# Changing an antibody Fv against the toxin ParE1/3/4

The target is toxin ParE1/3/4 from Mesorhizobium: MAYKVTYRPLAVGDLDRIYDFIALDSAERAFSYVSRIRDHCDKLSEMPERGVPRDDLAPGVRTLSFERRVLIAYRVDHNAVRIVRVFYAGQDFPSEWVES

The starting Fv, with each chain numbered sequentially, is: VH: EVQLQQSGPELVQPGASVKISCKTSGYTFTSLAIHWVKQSHGKSLEWIGGILTATGETSYKQSFKDKATLTVDKSSSTAYMELNSLTSEDSAVYYCATGQTRYWGQGTLVTVSA VL: DILLTQSPAILSVSPGERVSFSCRASQSVKFFLHWFQQRINGSPRLLIEYANRLRSGIPSRFSGSGSGTDFTLTINSVESEDIADYYCQQLLNFPWTFGSGTKLEIK

Computed backbone of the complex, before any changes:
């Protein structure tokens, strides 16, 4: 059975920040890149435990990388995958975990 | 809910400057660029420019490069637009917008007295 | 700059009619076109993003179609609350540009 993939408000904002940054140069590249990130996240519907467990960041969090520049943080619930954050440029998490 | 609250209406003399504020709430300020749009009475919307709130990087329409200055204050989650050397042609409603124009402020009326 | 030409300038219709708004770009904007509603004394309200994606919370009677240079906003059955000005905006290239608008009136 496929899990439902949803995006939390902070994750939507993270994706929008990536879009806006790239769109200064190319709206087409920005749209394509964010779409590919979302496609990658959506594959978690069939493989929800694909990402690496990261209880060191917050209990129950998993991370999944995209093209070595994006780190997707998510949680797996009953029948659902919730994308909680999307980090760009391969940076580690902020010193303080914040999600919505 | 994302909200953009703009400063109140301005009545100013020709040659003066005005600084309009756009205070945001309901999202992380550095997540979204802020764009500014002019609407003269009975006329279409005109993009002035935008600012990346995380970096301060700006882009302006050529006709506004010497007219408008966009800035941000991250600590107060507020974007600003300063209009200089005002003339009657600058009388308009000015909007801030974010989220690739998904969210708009209520507008700020600027009236430049003759 | 990419010019957006909206036609007609005014649409006057009866409640329940189907209406279509036209937006034509001076060069291809691919699918990078948004449609807005602006009621009297109101701020612009995004209806359709990226040519045909209906924004969450917008009534399903609104739809968008087209790509490249020719775009259409459609209201399947006009309601009195739809009295407003309607604008298209391209966001492919800076400077972003808007159409001149179409006013919808109800008879």
């Amino acid at each position: 059975m496929a899990y439902k993939v949803t995006y939390r408000p902070l994750a939507v904002g993270d994706l929008d920040r990536i879009y806006d940054f790239i769109a200064l140069d190319s709206a087409e590249r920005a749209f394509s890149y964010v779409s590919r990130i979302r496609d990658h996240c959506d594959k978690l519907s069939e493989m929800p435990e694909r990402g690496v467990p990261r209880d060191d960041l917050a209990p129950g969090v998993r991370t999944l990388s995209f093209e070595r520049r994006v780190l997707i943080a998510y949680r797996v619930d009953h029948n659902a995958v919730r994308i909680v954050r999307v980090f760009y440029a391969g940076q580690d998490f902020p010193s303080e975990w914040v999600e919505s | 809910e994302v909200q953009l609250q703009q400063s109140g209406p301005e009545l100013v003399q020709p040659g003066a400057s005005v600084k309009i504020s756009c205070k945001t709430s309901g999202y992380t300020f550095t997540s979204l660029a802020i764009h500014w749009v002019k609407q003269s009475h009975g006329k279409s919307l005109e993009w002035i420019g935008g600012i990346l709130t995380a970096t301060g990087e700006t882009s302006y329409k050529q006709s506004f490069k010497d007219k408008a200055t966009l800035t941000v204050d991250k600590s107060s989650s507020t974007a600003y637009m300063e209009l200089n050397s005002l003339t009657s042609e600058d009388s308009a409603v000015y909007y801030c917008a974010t989220g690739q124009t998904r969210y708009w402020g209520q507008g700020t009326l600027v009236t430049v007295s003759a | 700059d990419i010019l957006l030409t909206q036609s007609p300038a005014i649409l006057s219709v009866s409640p329940g009619e189907r209406v279509s708004f036209s937006c034509r770009a001076s060069q291809s904007v691919k699918f990078f076109l948004h449609w807005f509603q602006q009621r009297i004394n109101g701020s612009p309200r995004l209806l359709i993003e990226y040519a045909n994606r209906l924004r969450s919370g917008i009534p399903s009677r609104f739809s968008g179609s087209g790509s490249g240079t020719d775009f259409t906003l459609t209201i399947n059955s006009v309601e009195s609350e739809d009295i407003a000005d309607y604008y298209c905006q391209q966001l492919l290239n800076f400077p972003w540009t808007f159409g001149s608008g179409t006013k919808l009136e109800i008879k």

All structures and outcomes here are computed rather than measured, with each change judged by how a structure prediction model scores the interface.

1. Heavy Q100→F ranks far worse than the starting design, which serves as the first reference. The glutamine, in CDR-H3, rests against target Y19. An aromatic ring might seem a natural partner for tyrosine, but the model cannot place this mutant on the target with confidence, so there are no new contacts to explain the drop.

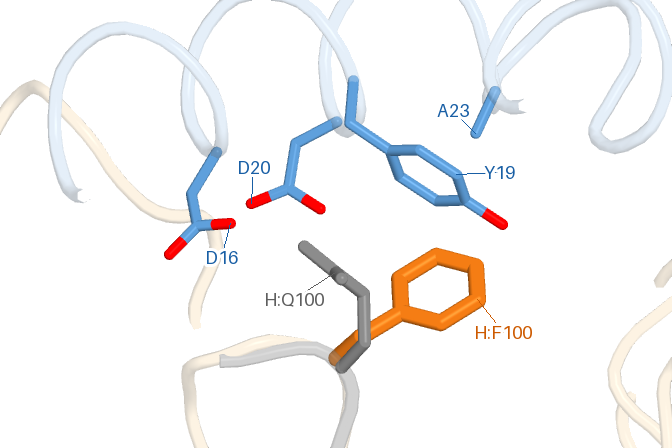
Heavy Q100→F, overlaid on the reference pose near target D16, Y19, D20 and A23, with the old side chain gray, the new one orange and target residues blue. These views use one predicted model apiece and draw its polar contacts as dashes; the description keeps to bonds found in a majority of the models.

2. Heavy L52→D/E57→D is predicted to weaken binding sharply. In the reference's CDR-H2, L52 lies against target D20, F21 and L24, while E57 also meets L24. The mutant has no reliable pose. Aspartate at 52 would bring a negative charge beside an acid and hydrophobic side chains, a plausible penalty, although the two changes are not tested separately.

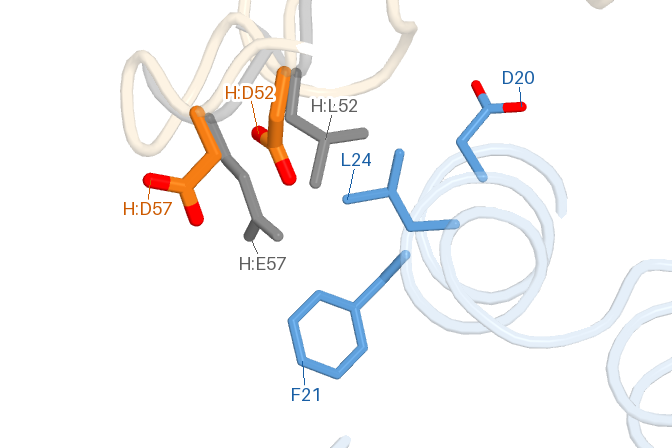
Heavy L52→D/E57→D, overlaid on the reference pose, with target D20, F21 and L24.

3. Heavy S31→N/light F94→D is greatly inferior by the score. Heavy S31, in CDR-H1, touches target G13 and makes a backbone-to-backbone hydrogen bond with R17. Light F94, in CDR-L3, covers target L24. Replacing that ring with a carboxylate could cost hydrophobic packing, but the predicted complex is uncertain and the asparagine may share the blame.

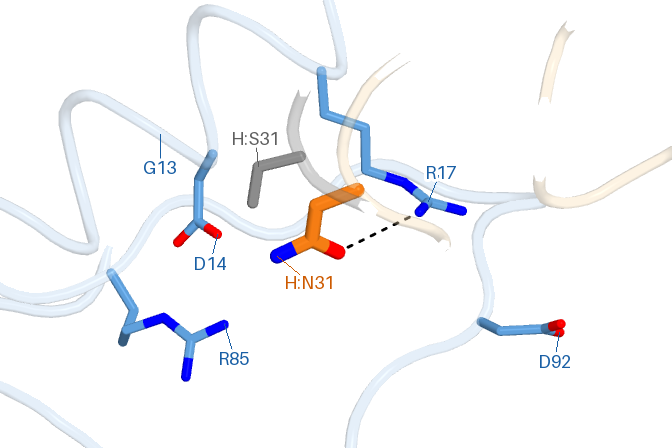
Heavy S31→N, shown with target G13, D14, R17, R85 and D92.

4. Heavy L52→W is computed to be highly unfavorable. Tryptophan keeps the position hydrophobic, yet no dependable binding mode emerges. The space that leucine fills against target D20, F21 and L24 may be unable to take a large, rigid ring system.

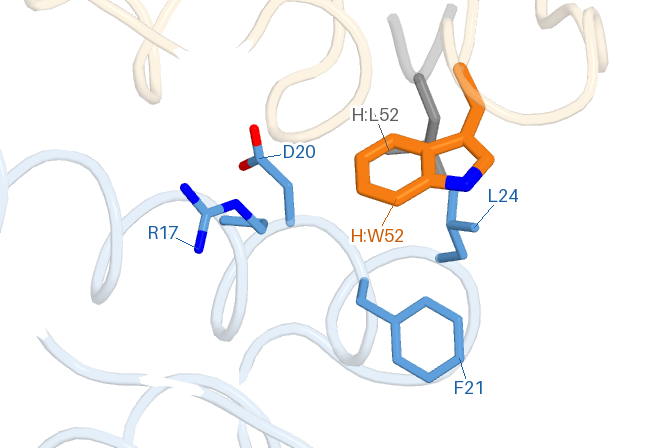
Heavy L52→W beside target R17, D20, F21 and L24.

5. With heavy Q100→E/light F31→L, binding is predicted to diminish greatly. The first change puts a charge on the residue touching target Y19, near the acidic D16 and D20. The second removes a CDR-L1 ring that meets the target's own F31. Either repulsion or lost aromatic packing could be responsible, and the mutant's placement is too uncertain to tell.

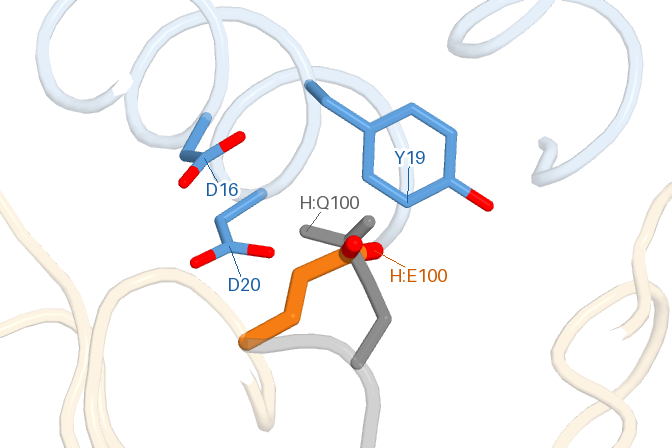
Heavy Q100→E with target D16, Y19 and D20.

6. Heavy T28→A/light L91→K ranks about level with the reference and is not kept. Heavy T28, in CDR-H1, only grazes target L10, and alanine makes no consistent contact. Light L91, in CDR-L3, brushes target Y19 and A27, whereas lysine brushes just A27. Both positions seem to have little contact to lose.

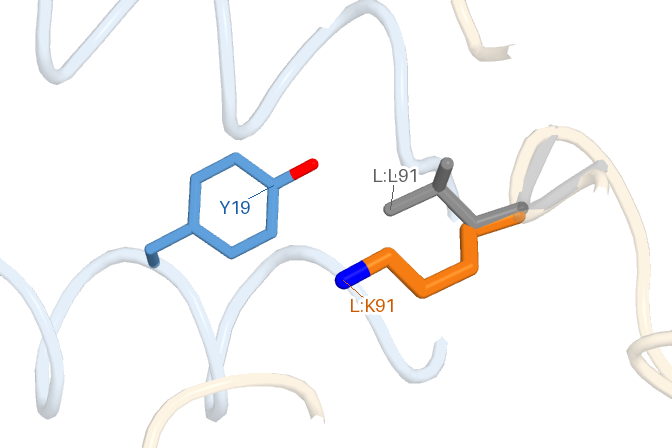
Light L91→K near target Y19.

7. Heavy L52→W/light L92→H ranks far below the reference. The heavy change again replaces the leucine lying on target D20, F21 and L24, while light L92, in CDR-L3, has only a glancing contact with target A27. The model finds no convincing pose. Since the tryptophan alone produces a large drop, this shows only that the histidine does not rescue it.

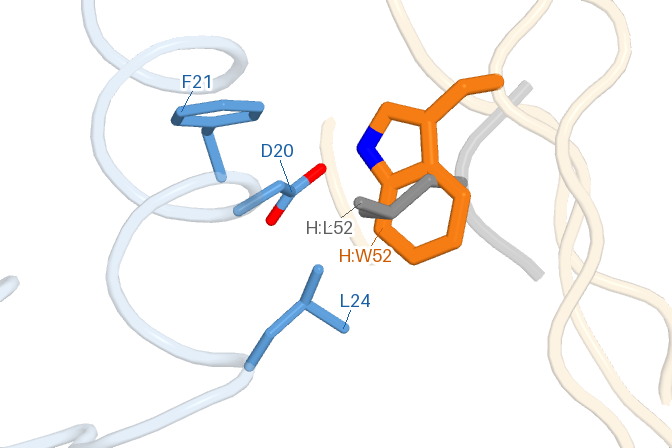
Heavy L52→W with target D20, F21 and L24.

8. For heavy L32→F/light F31→L, the prediction is much weaker binding. In the reference, heavy L32 in CDR-H1 sits against target D16, and light F31 against target F31. A bulky nonpolar ring may suit the aspartate poorly, and the light chain gives up an aromatic pairing. Without a trustworthy structure or single changes, these effects cannot be separated.

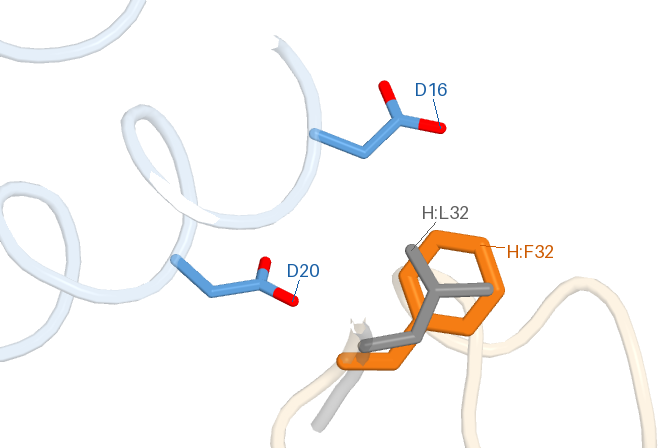
Heavy L32→F beside target D16 and D20.

9. Light F31→Y is far inferior by the score. The change merely adds a hydroxyl to the ring that contacts target F31, yet the model no longer settles on a pose. The hydroxyl may lack room or a hydrogen-bonding partner. Even a conservative substitution can carry a large predicted cost.

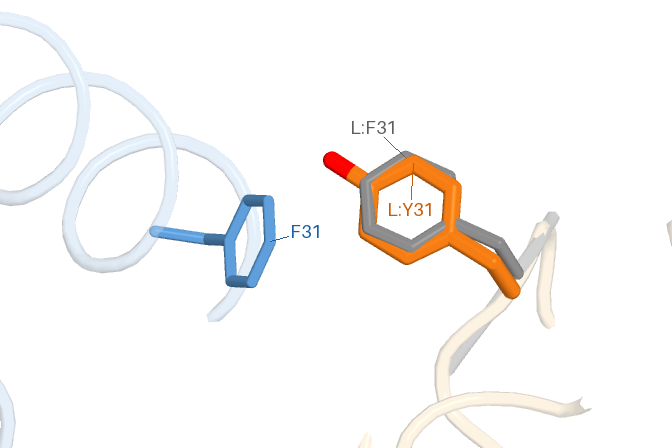
Light F31→Y next to target F31.

10. Light K30→D is predicted to diminish binding severely. This CDR-L1 lysine lies along target E28 and forms a salt bridge with it. Although the mutant cannot be positioned reliably, the likely explanation is that reversing the charge turns an attraction into a repulsion.

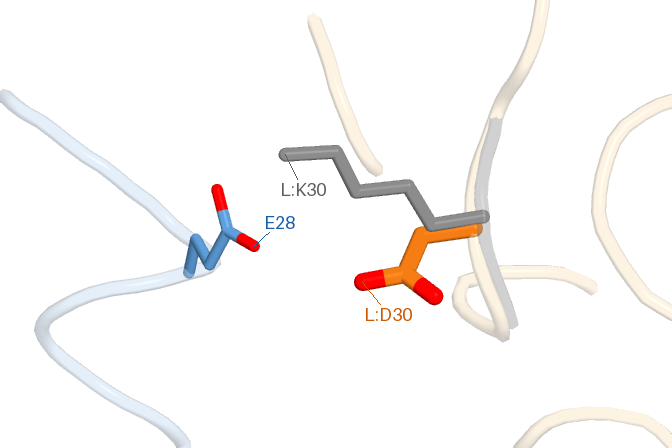
Light K30→D, overlaid on the reference pose, with target E28.

11. Heavy L32→Q/E57→V is predicted to strengthen binding, and this mutant becomes the reference. Glutamine at 32 keeps leucine's packing against target D16 and adds a hydrogen bond to it, as suits an amide facing a carboxylate. Valine at 57 only skims target L24, with less contact than glutamate had, but it removes a negative charge near an acidic surface. The new hydrogen bond is an appealing explanation, though either change could contribute.

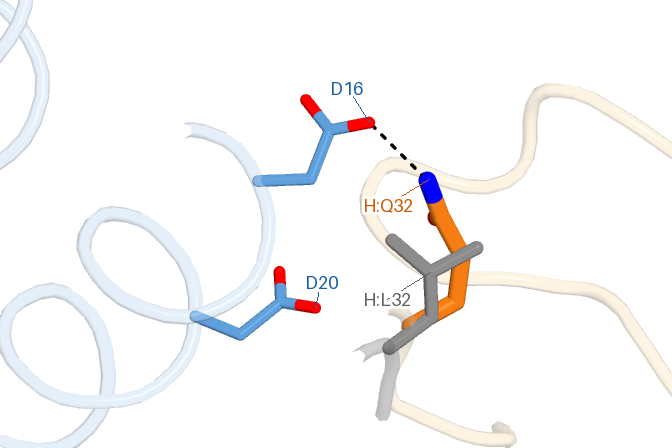
Heavy L32→Q with target D16 and D20.

12. Heavy G99→S ranks better than the new reference and is carried forward with Q32 and V57. The CDR-H3 glycine scarcely reaches target D20, whereas serine forms a hydrogen bond to it. Elsewhere, heavy S31 loses its backbone bond to target R17, heavy A33 its packing against D20, and heavy L52 its contact with F21. A small polar residue that engages the aspartate appears to be worth more than those losses.

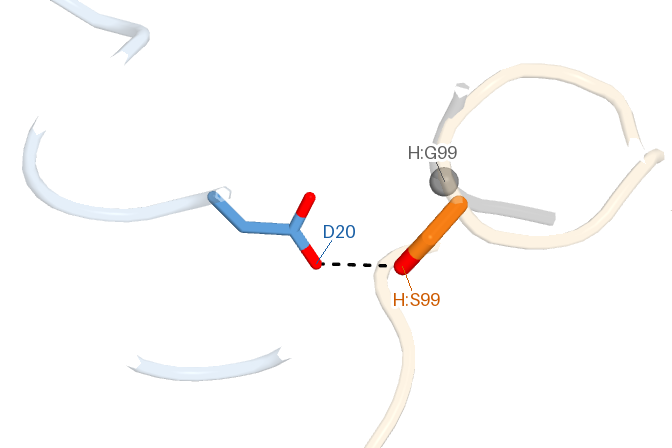
Heavy G99→S beside target D20.

13. Heavy Q100→F, now made on the updated reference, leaves predicted binding essentially unchanged, so glutamine stays. The ring preserves the contact with target Y19 and also reaches D16, without evident benefit. The same change is very costly in mutant 1. Perhaps the changes adopted since then steady the interface enough to accommodate it: a substitution's effect depends on the sequence around it.

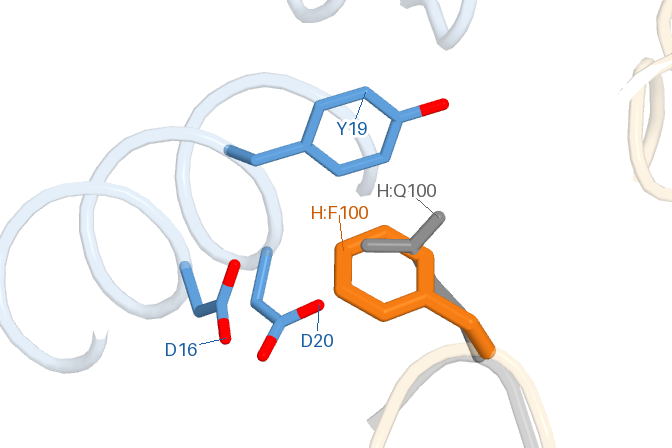
Heavy Q100→F with target D16, Y19 and D20.

14. Heavy T55→I/light N93→S is computed to be roughly neutral and is not adopted. Neither original residue contacts the target consistently, and the new CDR-L3 serine does not either. The isoleucine in CDR-H2 does settle against target F21, and heavy V57 now packs against L24. Added hydrophobic contact does not necessarily lift a design's rank.

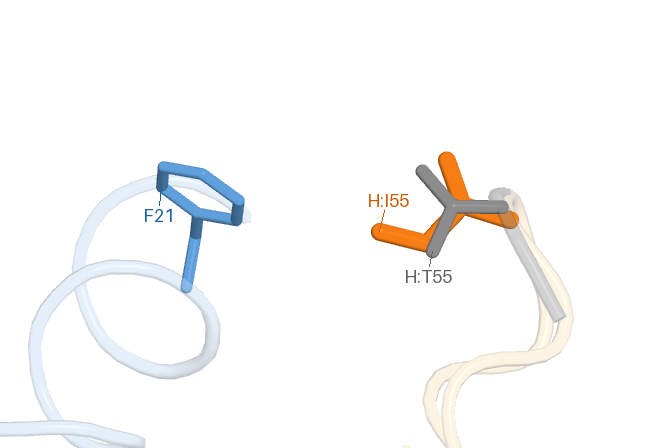
Heavy T55→I near target F21.

15. Heavy L52→M/R102→N ranks much worse than the reference. Methionine retains leucine's contacts with target D20 and L24 and recovers the one with F21. In CDR-H3, however, the arginine's salt bridge to target D16 disappears, and the shorter, neutral asparagine finds no stable partner. The lost charge pair is the likelier cause, although neither change is tested alone.

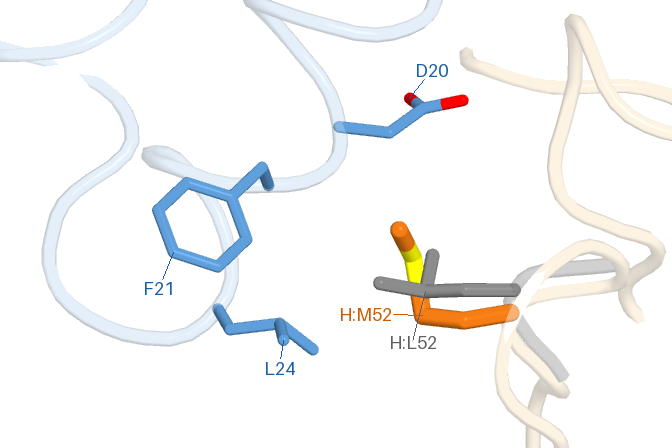
Heavy L52→M with target D20, F21 and L24.

16. Heavy T28→V is on a par with the reference by the score, and threonine is retained. Valine has a similar shape without the hydroxyl, and it makes the same faint contact with target L10. Together with the alanine in mutant 6, this suggests that the position matters little, at least among small side chains.

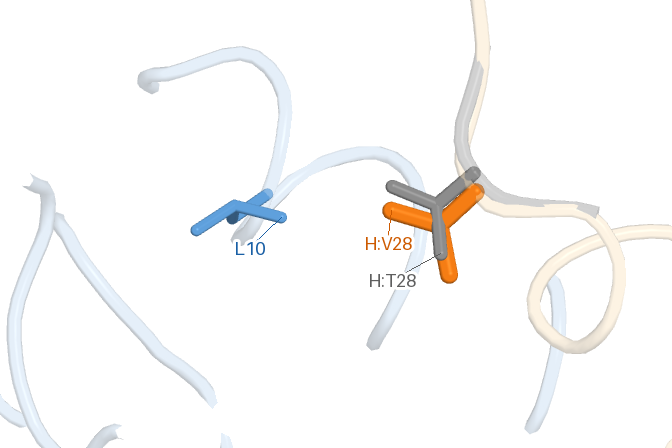
Heavy T28→V near target L10.

17. Light F94→E is computed to be unfavorable, leaving the reference in place. Phenylalanine packs against target L24, while glutamate makes no lasting contact with the target. A charged group is probably a poor partner for that leucine, a reading that also fits the aspartate tried here in mutant 3.

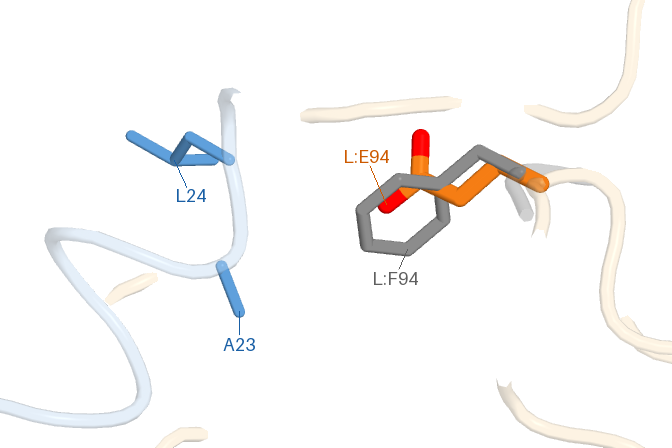
Light F94→E with target A23 and L24.

The best design overall is mutant 12, which carries heavy L32→Q/E57→V/G99→S and an unchanged light chain. It ranks far better than the start, and its interface is predicted with confidence.

Its sequence is: VH: EVQLQQSGPELVQPGASVKISCKTSGYTFTSQAIHWVKQSHGKSLEWIGGILTATGVTSYKQSFKDKATLTVDKSSSTAYMELNSLTSEDSAVYYCATSQTRYWGQGTLVTVSA VL: DILLTQSPAILSVSPGERVSFSCRASQSVKFFLHWFQQRINGSPRLLIEYANRLRSGIPSRFSGSGSGTDFTLTINSVESEDIADYYCQQLLNFPWTFGSGTKLEIK

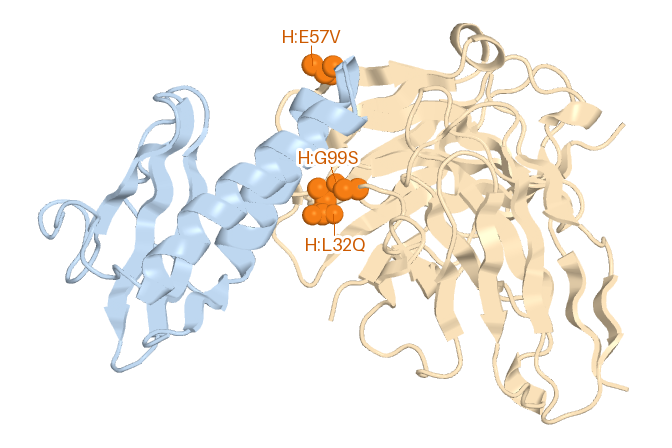
The whole final complex, with the target pale blue, the binder pale orange and the side chains from heavy L32→Q/E57→V/G99→S as orange spheres.

On this helical site, the predictions favor a binder that gives the target's acidic residues polar or positive partners. Target D16 takes a hydrogen bond from heavy Q32 and a salt bridge from heavy R102. Target D20 takes hydrogen bonds from heavy S99 and the backbone of heavy A33, while target E28 pairs with light K30. Both improving mutants add a hydrogen bond to one of these aspartates, though only the serine is tested by itself.

The hydrophobic parts of the site favor nonpolar side chains of the right size. Heavy L52 and light F94 cover target L24, and light F31, F32, Y50 and R53 gather around target F31, with light F32 also reaching A27 and E28. Target Y19 hydrogen-bonds to light Y50 and rests against heavy Q100, where phenylalanine is tolerated only in the improved sequence.

The predictions argue against acidic residues at light 30 and 94, tryptophan at heavy 52 and tyrosine at light 31. Less directly, because the evidence comes from paired changes, they also discourage acids at heavy 52 and 100, phenylalanine at heavy 32, leucine at light 31 and the loss of heavy R102. The changes tried at heavy 28 and 55 and light 91 and 93 make little difference. What the predictions favor is keeping the existing hydrophobic fit and salt bridges while supplying hydrogen bonds to target D16 and D20.